# Designing a nanobody against a GrpB family protein

The target is a GrpB family protein from Streptomycetaceae.

Target sequence: MADLDEPIHVVAPDPAWGDQGRTLVHDISAALRGLPVDVAHIGSTAVPGLEAKPVIDVQVGCPAGRIEVAVARIERLGFEWLGEAGVPGRQYLRRRSGLPANVHVVGRQGRLWADNLLFRDYLITHPDAVARYAAAKREAARRAPTLLAYSDLKAQIVAEIMGAARGAADGGRAS

Starting nanobody, numbered sequentially rather than by an antibody scheme: DVQLQASGGGSVQAGGSLRLSCVASQNFSSASDMGWYRQVPGSQRERVALIYGSRKRYAGSVEGRFTISRDNAKNSIYLQMNNLKPEDSAVYYCRADRGGFYWGQGTQVTVSS

Predicted complex (target, then binder):
């Protein structure tokens, strides 16, 4: 896992992240033209007003039989394949030349696809959860300046937010 | 469920070679990630090598010396370890990603100077 680790910085929200996400979604969708995939901007940079690492996260929902081809096409955009990177059922790619970005290739309409969208969408509509998550990210970044330790320290708040997001969806309020 | 059995560990002098094998149960057949990990007592397990379809990735400390390969007909992956160094001494584990992570039992590799 040492190959996955990198320094991190959490920065103030940047209004450019929305356009950068749309551009990356467009470029990946173009590279994957002809494959039955869904492509979405996810993660903290997809949530207006949320402090984040200045790294765009894009998720690709892909049928299992097409994932290897999808990975190969994304690599041609300059991304480096890093394997599952601790998440079963995911292929993870990273690019740090130019605009920093991560790509998560997951099963189309699978649990990972749905959960990442639910997380994003919940935060977009819940400013109190954004404030809590931002505070937790600042504390995690203060305690752990590298990606793997930082991610571990965030795991509890991420799980709490996901629990709240699932509760709201089950109650029908998020539909 | 996938059951994994790793073998091929042993003792060797620095500069020597070993080949590890990992055999999966009959349920092993997909293009899911498979890999080799190692652990020194008191440390976290570290990824040594990964195979996914035709793709391979190695830790920087072993690149050029270790080769991962897969034989789908035998439900097996291998790790060829050449030019072994004392710092390669560890318990080696294989792992499969198949709807979750499945670990084999470890096999000890000891490299003497």

All structures and outcomes here are computed predictions, with nothing measured in a laboratory.

## 1. R95G

In the R95G variant, predicted binding is far weaker than in the starting design, our first template. R95, in the binder's CDR3 loop, forms a salt bridge with target E84. Glycine has no side chain to offer, and the design has no reliable pose. The charge pair probably matters, though added backbone flexibility could also contribute.

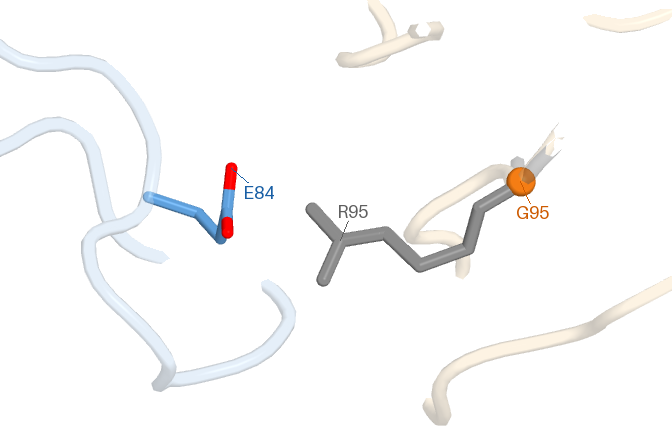
R95G laid onto the template's pose near target E84, with the old side chain gray, the new residue orange and the target blue. These views use one predicted model apiece and draw its polar contacts as dashes; the description keeps to bonds found in a majority of the models.

## 2. G53E and F101M

Introduced together, G53E and F101M are a large setback for predicted binding. Binder G53 in CDR2 grazes target E68, while F101 in CDR3 rests against target E84, G86, V87 and P88. The design cannot be placed with confidence. Repulsion between glutamates and loss of the aromatic ring are both plausible causes.

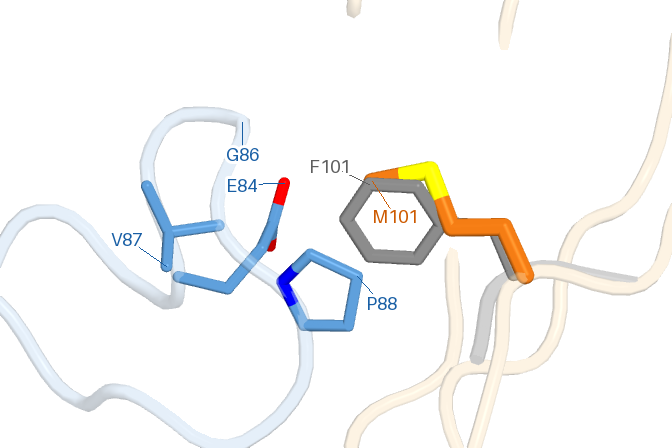
F101M laid onto the template's pose beside target E84, G86, V87 and P88.

## 3. S54F

With S54F, the binder is predicted to bind far more weakly than the template. S54 in CDR2 hydrogen-bonds to target E68 through both backbone and side chain. Phenylalanine replaces the hydroxyl with a bulky nonpolar ring, probably a poor neighbor for a carboxylate, and no dependable pose emerges.

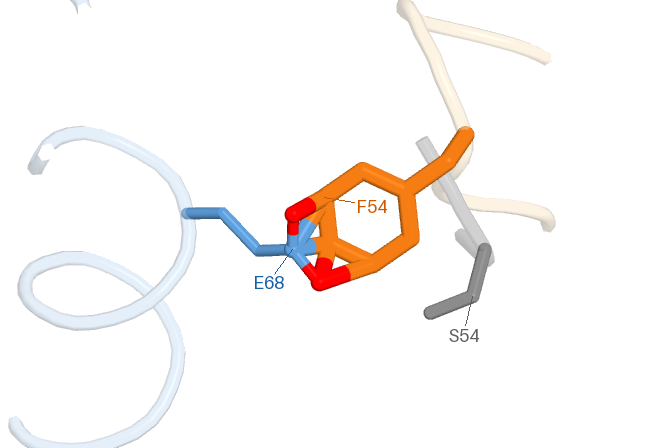
S54F beside target E68.

## 4. R55K and F101I

Following R55K and F101I, the binder is expected to hold the target far less tightly. R55 in CDR2 forms salt bridges with target E68 and E75 and lies against V71, A72 and W81. Lysine keeps the charge but lacks arginine's broad, flat tip, and isoleucine removes the ring at binder position 101. The pose is uncertain, and either mutation could be responsible.

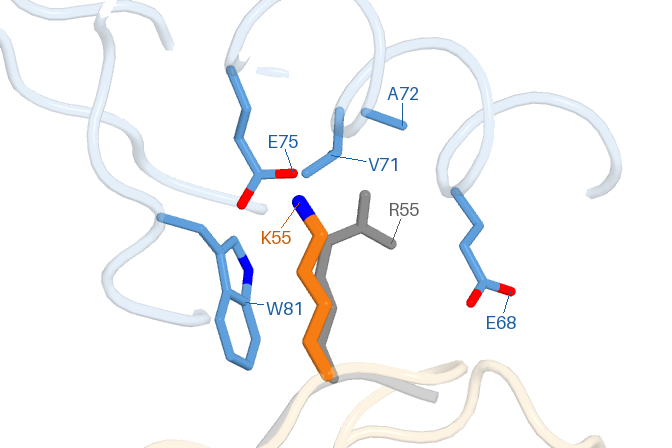
R55K laid onto the template's pose among target E68, V71, A72, E75 and W81.

## 5. Y52R and R55A

In the design with Y52R and R55A, modelled binding is far weaker than in the template. Binder Y52 in CDR2 nestles against target I67, E68, W81 and Q91. The mutations remove both this ring and the side chain that pairs with target E68 and E75. No convincing complex forms, so the new arginine apparently cannot make up for the combined loss.

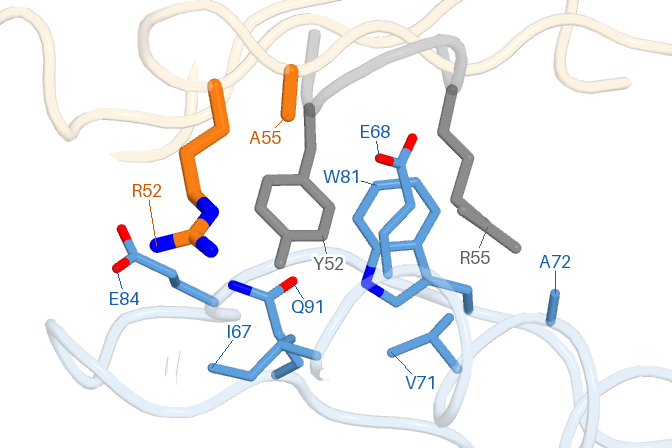
Y52R and R55A with target residues including I67, E68, V71 and W81.

## 6. Y52V and F101W

Introducing Y52V and F101W sets predicted binding back sharply. Valine may be too short to cover the patch around target W81, and tryptophan may be too large to sit against the target loop from E84 to P88. Without a trustworthy pose, both ideas remain conjecture.

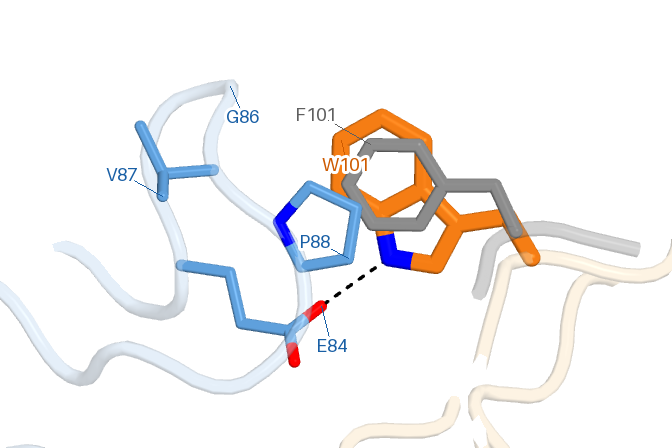
F101W beside target E84, G86, V87 and P88.

## 7. D33N and Y52H

Carrying D33N and Y52H, the binder is predicted to bind far more weakly. Binder D33 in CDR1 hydrogen-bonds to target Q91 and the backbone of E84, despite lying near E84's negative charge. Asparagine removes that repulsion but changes the hydrogen-bonding pattern, while histidine offers a smaller, more polar ring than tyrosine. The pose is unresolved, and the two effects cannot be separated.

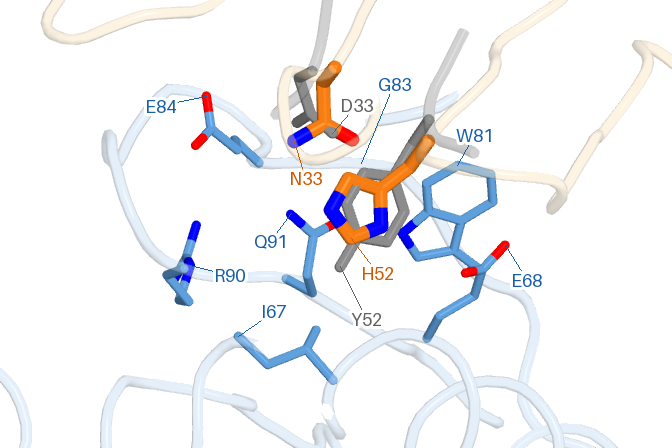
D33N and Y52H with target residues including E68, W81, E84 and Q91.

## 8. Y52W and D97S

Following Y52W and D97S, the binder is expected to bind more tightly. W52 keeps tyrosine's contacts with target I67, E68, W81 and Q91 and also reaches V71. In CDR3, D97 touches target P88 and hydrogen-bonds to the backbone of G89, whereas S97 hydrogen-bonds to target E84. Elsewhere, binder S54 loses its backbone hydrogen bond to target E68, and binder R55 leaves target V71.

The larger ring may cover the hydrophobic patch better, and removing a negative charge may suit this acidic surface, but neither mutation can be credited alone. This design becomes the template.

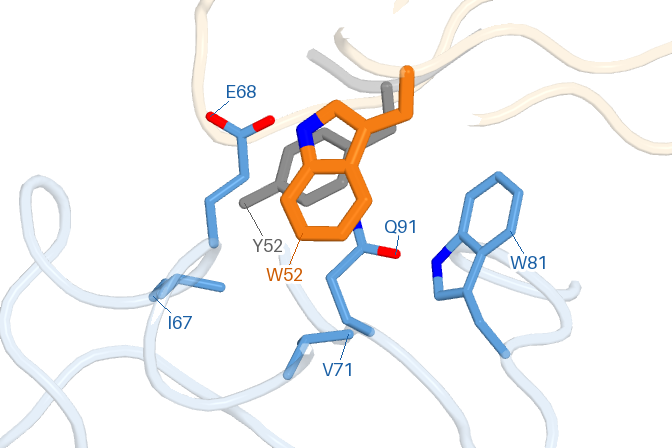
Y52W among target I67, E68, V71, W81 and Q91.

## 9. F101L

In the F101L variant, computed binding is far weaker than in the new template. Binder F101 lies against target E84, G86, V87 and P88, and with leucine the design has no reliable pose. Hydrophobicity alone seems insufficient here. A flat ring probably fits against proline and glycine better than a branched side chain does.

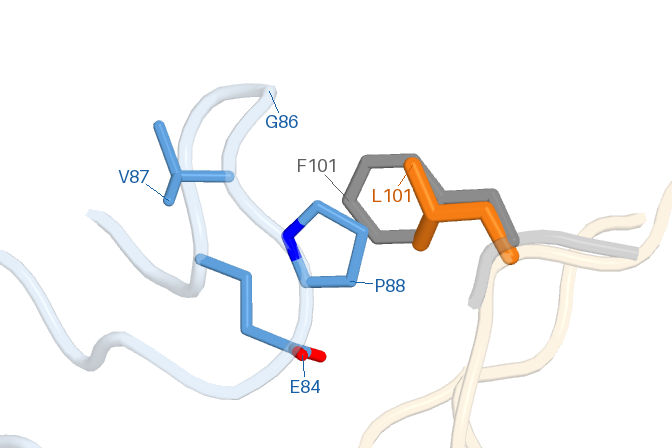
F101L laid onto the template's pose beside target E84, G86, V87 and P88.

## 10. R55H and R57K

Together, R55H and R57K are a major setback for predicted binding. In the template's CDR2, R55 pairs with target E68 and E75, while R57 pairs with target D3 and E80 and leans on L82. Histidine is shorter and mostly uncharged, and lysine is less able to span neighboring carboxylates. Either could explain why the design finds no settled placement.

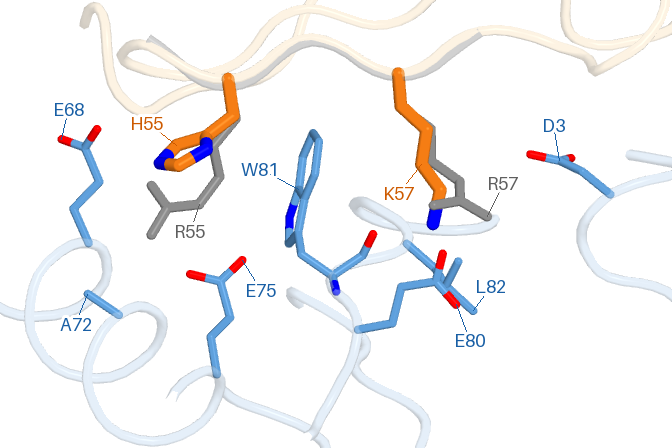
R55H and R57K laid onto the template's pose near target D3, E68, E75 and E80.

## 11. A31V and F101L

With A31V and F101L, the binder is predicted to bind far more weakly than the template. The backbone of A31 in CDR1 hydrogen-bonds to target Q91, but the new pose is too uncertain to show whether that bond survives. F101L is already very damaging alone, so this design says little about valine.

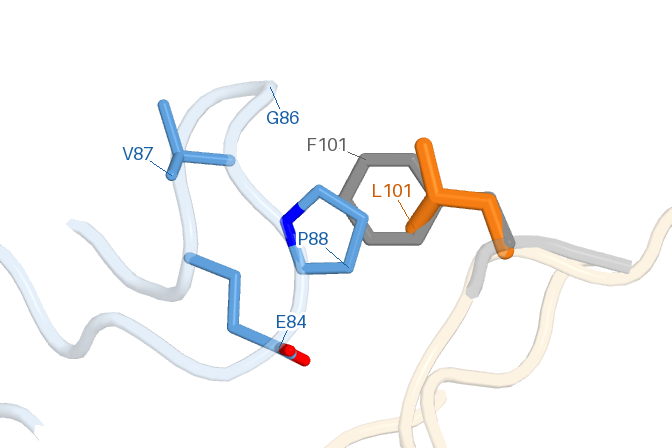
F101L laid onto the template's pose next to target E84, G86, V87 and P88.

## 12. S97R and F101L

After S97R and F101L, the binder is expected to bind far less tightly. R97 replaces serine's hydrogen bond to target E84 with a salt bridge and also touches target P88. However, L101 makes no lasting contact, and binder D33 loses its hydrogen bond to the backbone of target E84. The new salt bridge does not rescue a design lacking the F101 ring.

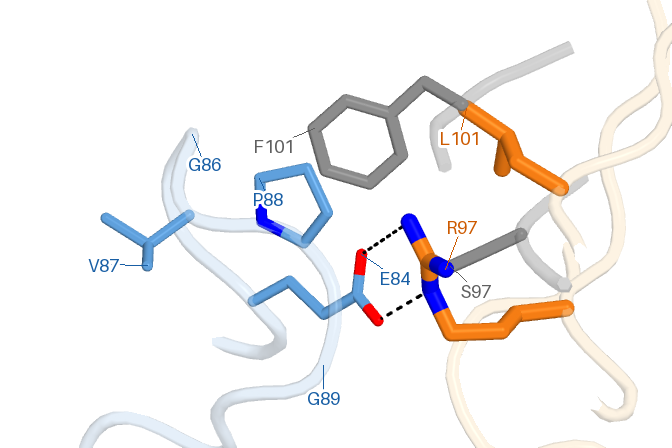
S97R and F101L with target E84, G86, V87, P88 and G89.

## 13. G53K

In the G53K variant, predicted binding is far weaker than in the template. Like glycine, lysine only brushes target E68, but the whole pose shifts. Binder S54 gains a hydrogen bond to target E68, and binder R57 trades its salt bridge with target E80 for one with E75. Binder W52 loses contact with target V71, and binder R55 loses its salt bridge to target E68. A long side chain here probably disturbs how CDR2 sits, even when its charge complements the target.

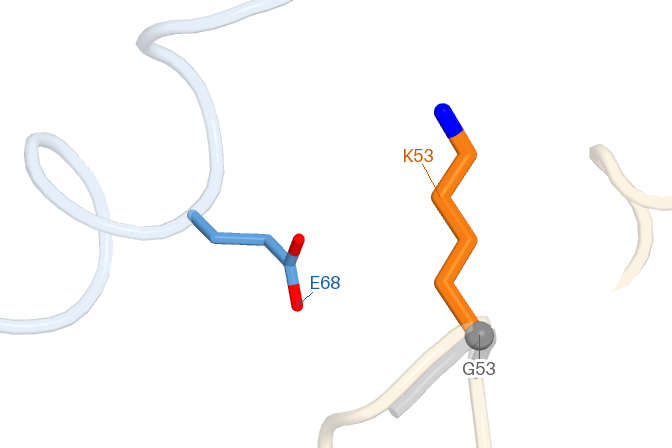
G53K near target E68, with the old binder laid onto the new pose.

## 14. A31V

Introduced alone, A31V is a large setback for modelled binding. The backbone hydrogen bond to target Q91 disappears, and valine finds no stable contact. Binder D33 also stops packing against target E84, and the binder's framework residue R47 loses a salt bridge with target D3. Valine's branched side chain may reshape CDR1 enough to affect other parts of the interface.

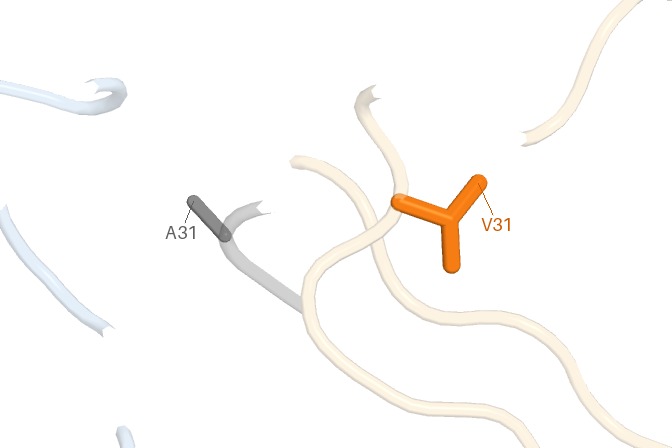
A31V, with the old binder laid onto the new pose and no target residue close enough to draw.

## 15. S32N

With S32N, the binder is predicted to bind more weakly than the template. S32 in CDR1 makes only glancing contact with target E84 and Q91, and asparagine makes no consistent contact. The drop is smaller than with A31V, and these marginal contacts do not clearly explain it.

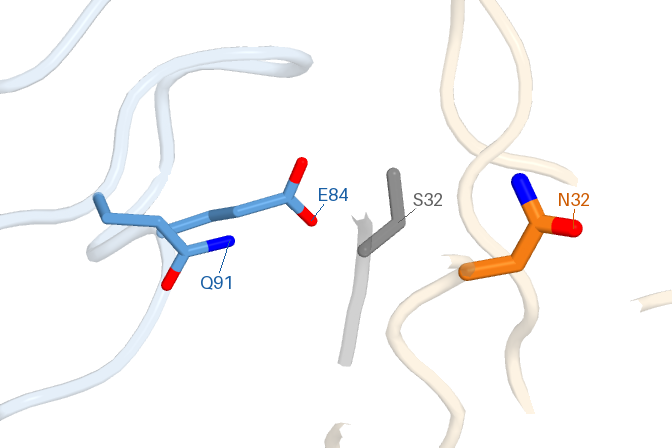
S32N near target E84 and Q91.

## 16. D33V and W52E

Following D33V and W52E, the binder is expected to hold the target far less tightly. In the template, D33 sits against target W81 and E84 and hydrogen-bonds with E84. Valine cannot make side-chain hydrogen bonds, and glutamate replaces the binder's W52 ring with a negative charge near target E68. Both may contribute to the lack of a credible pose.

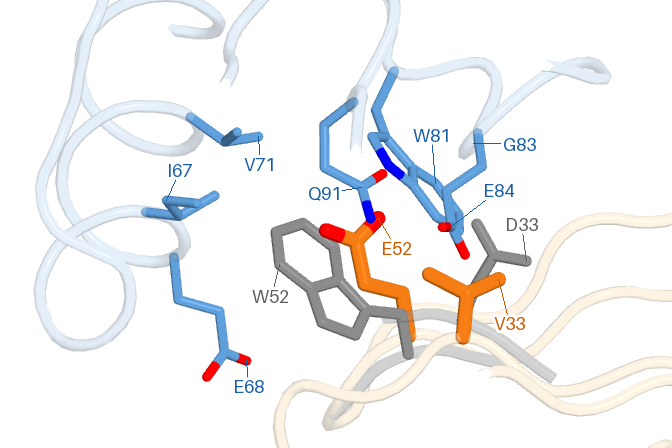
D33V and W52E laid onto the template's pose near target E68, V71, W81 and E84.

## 17. S32D and D33R

In the design with S32D and D33R, computed binding is far weaker than in the template. Arginine could in principle pair with target E84, yet no reliable complex appears. Binder D33's hydrogen bond to the target backbone may outweigh its unfavorable charge, or the new D32 may itself repel target E84.

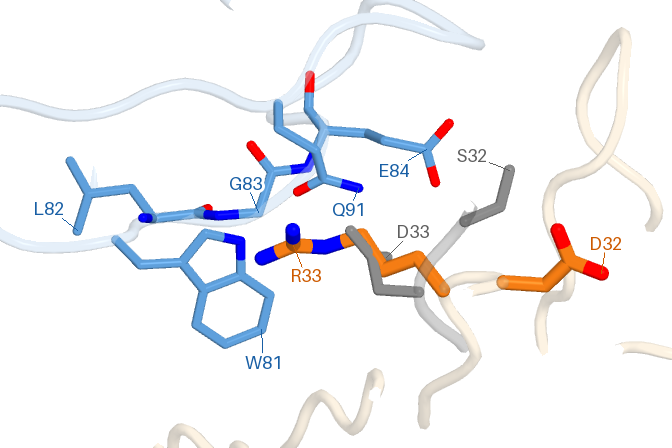
S32D and D33R laid onto the template's pose near target W81, L82, G83, E84 and Q91.

## 18. G100R

Introduced into the template, G100R improves predicted binding. This CDR3 position only skims target P88, whether it holds glycine or arginine, so direct contacts do not explain the gain. Longer-range attraction to the acidic target or a less flexible loop might contribute. The mutation is kept.

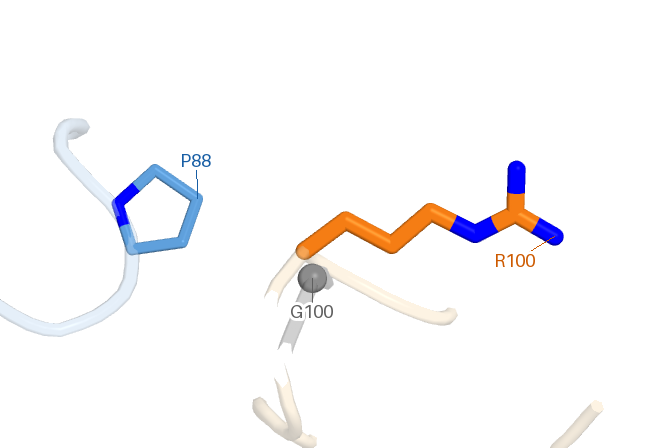
G100R near target P88.

## What this target wants from a binder

The best design carries Y52W, D97S and G100R. It has a confidently modelled interface and is predicted to bind far better than the starting nanobody.

Final sequence: DVQLQASGGGSVQAGGSLRLSCVASQNFSSASDMGWYRQVPGSQRERVALIWGSRKRYAGSVEGRFTISRDNAKNSIYLQMNNLKPEDSAVYYCRASRGRFYWGQGTQVTVSS

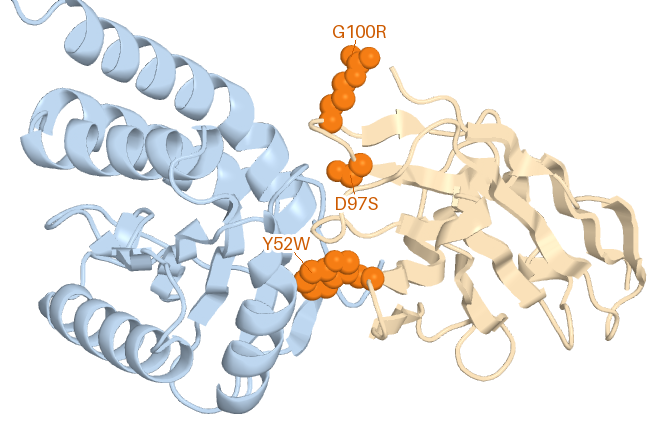
The final complex, with the target pale blue, the binder pale orange and the side chains changed by Y52W, D97S and G100R as orange spheres.

The predictions favor aromatic anchors surrounded by arginines. Binder W52 covers the patch around target I67, V71 and W81, with binder L50 also resting on W81. Binder F101 lies along the target loop from E84 to P88. Among the binder's arginines, R55 pairs with target E68 and E75, R57 with target D3 and E80, R47 with target D3, and R95 with target E84. Binder D33 and S97 hydrogen-bond to target E84, although the benefit of S97 is seen only together with W52. Arginine is also favored at binder position 100, for unclear reasons.

Single mutations argue against removing R95, replacing F101 with leucine, or enlarging the binder's small residues A31, S32, G53 and S54. The case for keeping D33, R55 and R57 is less direct, because they change only in paired mutations. Positive charge appears to suit this acidic surface, but the predictions favor adding it only where the aromatic contacts and the pose stay intact.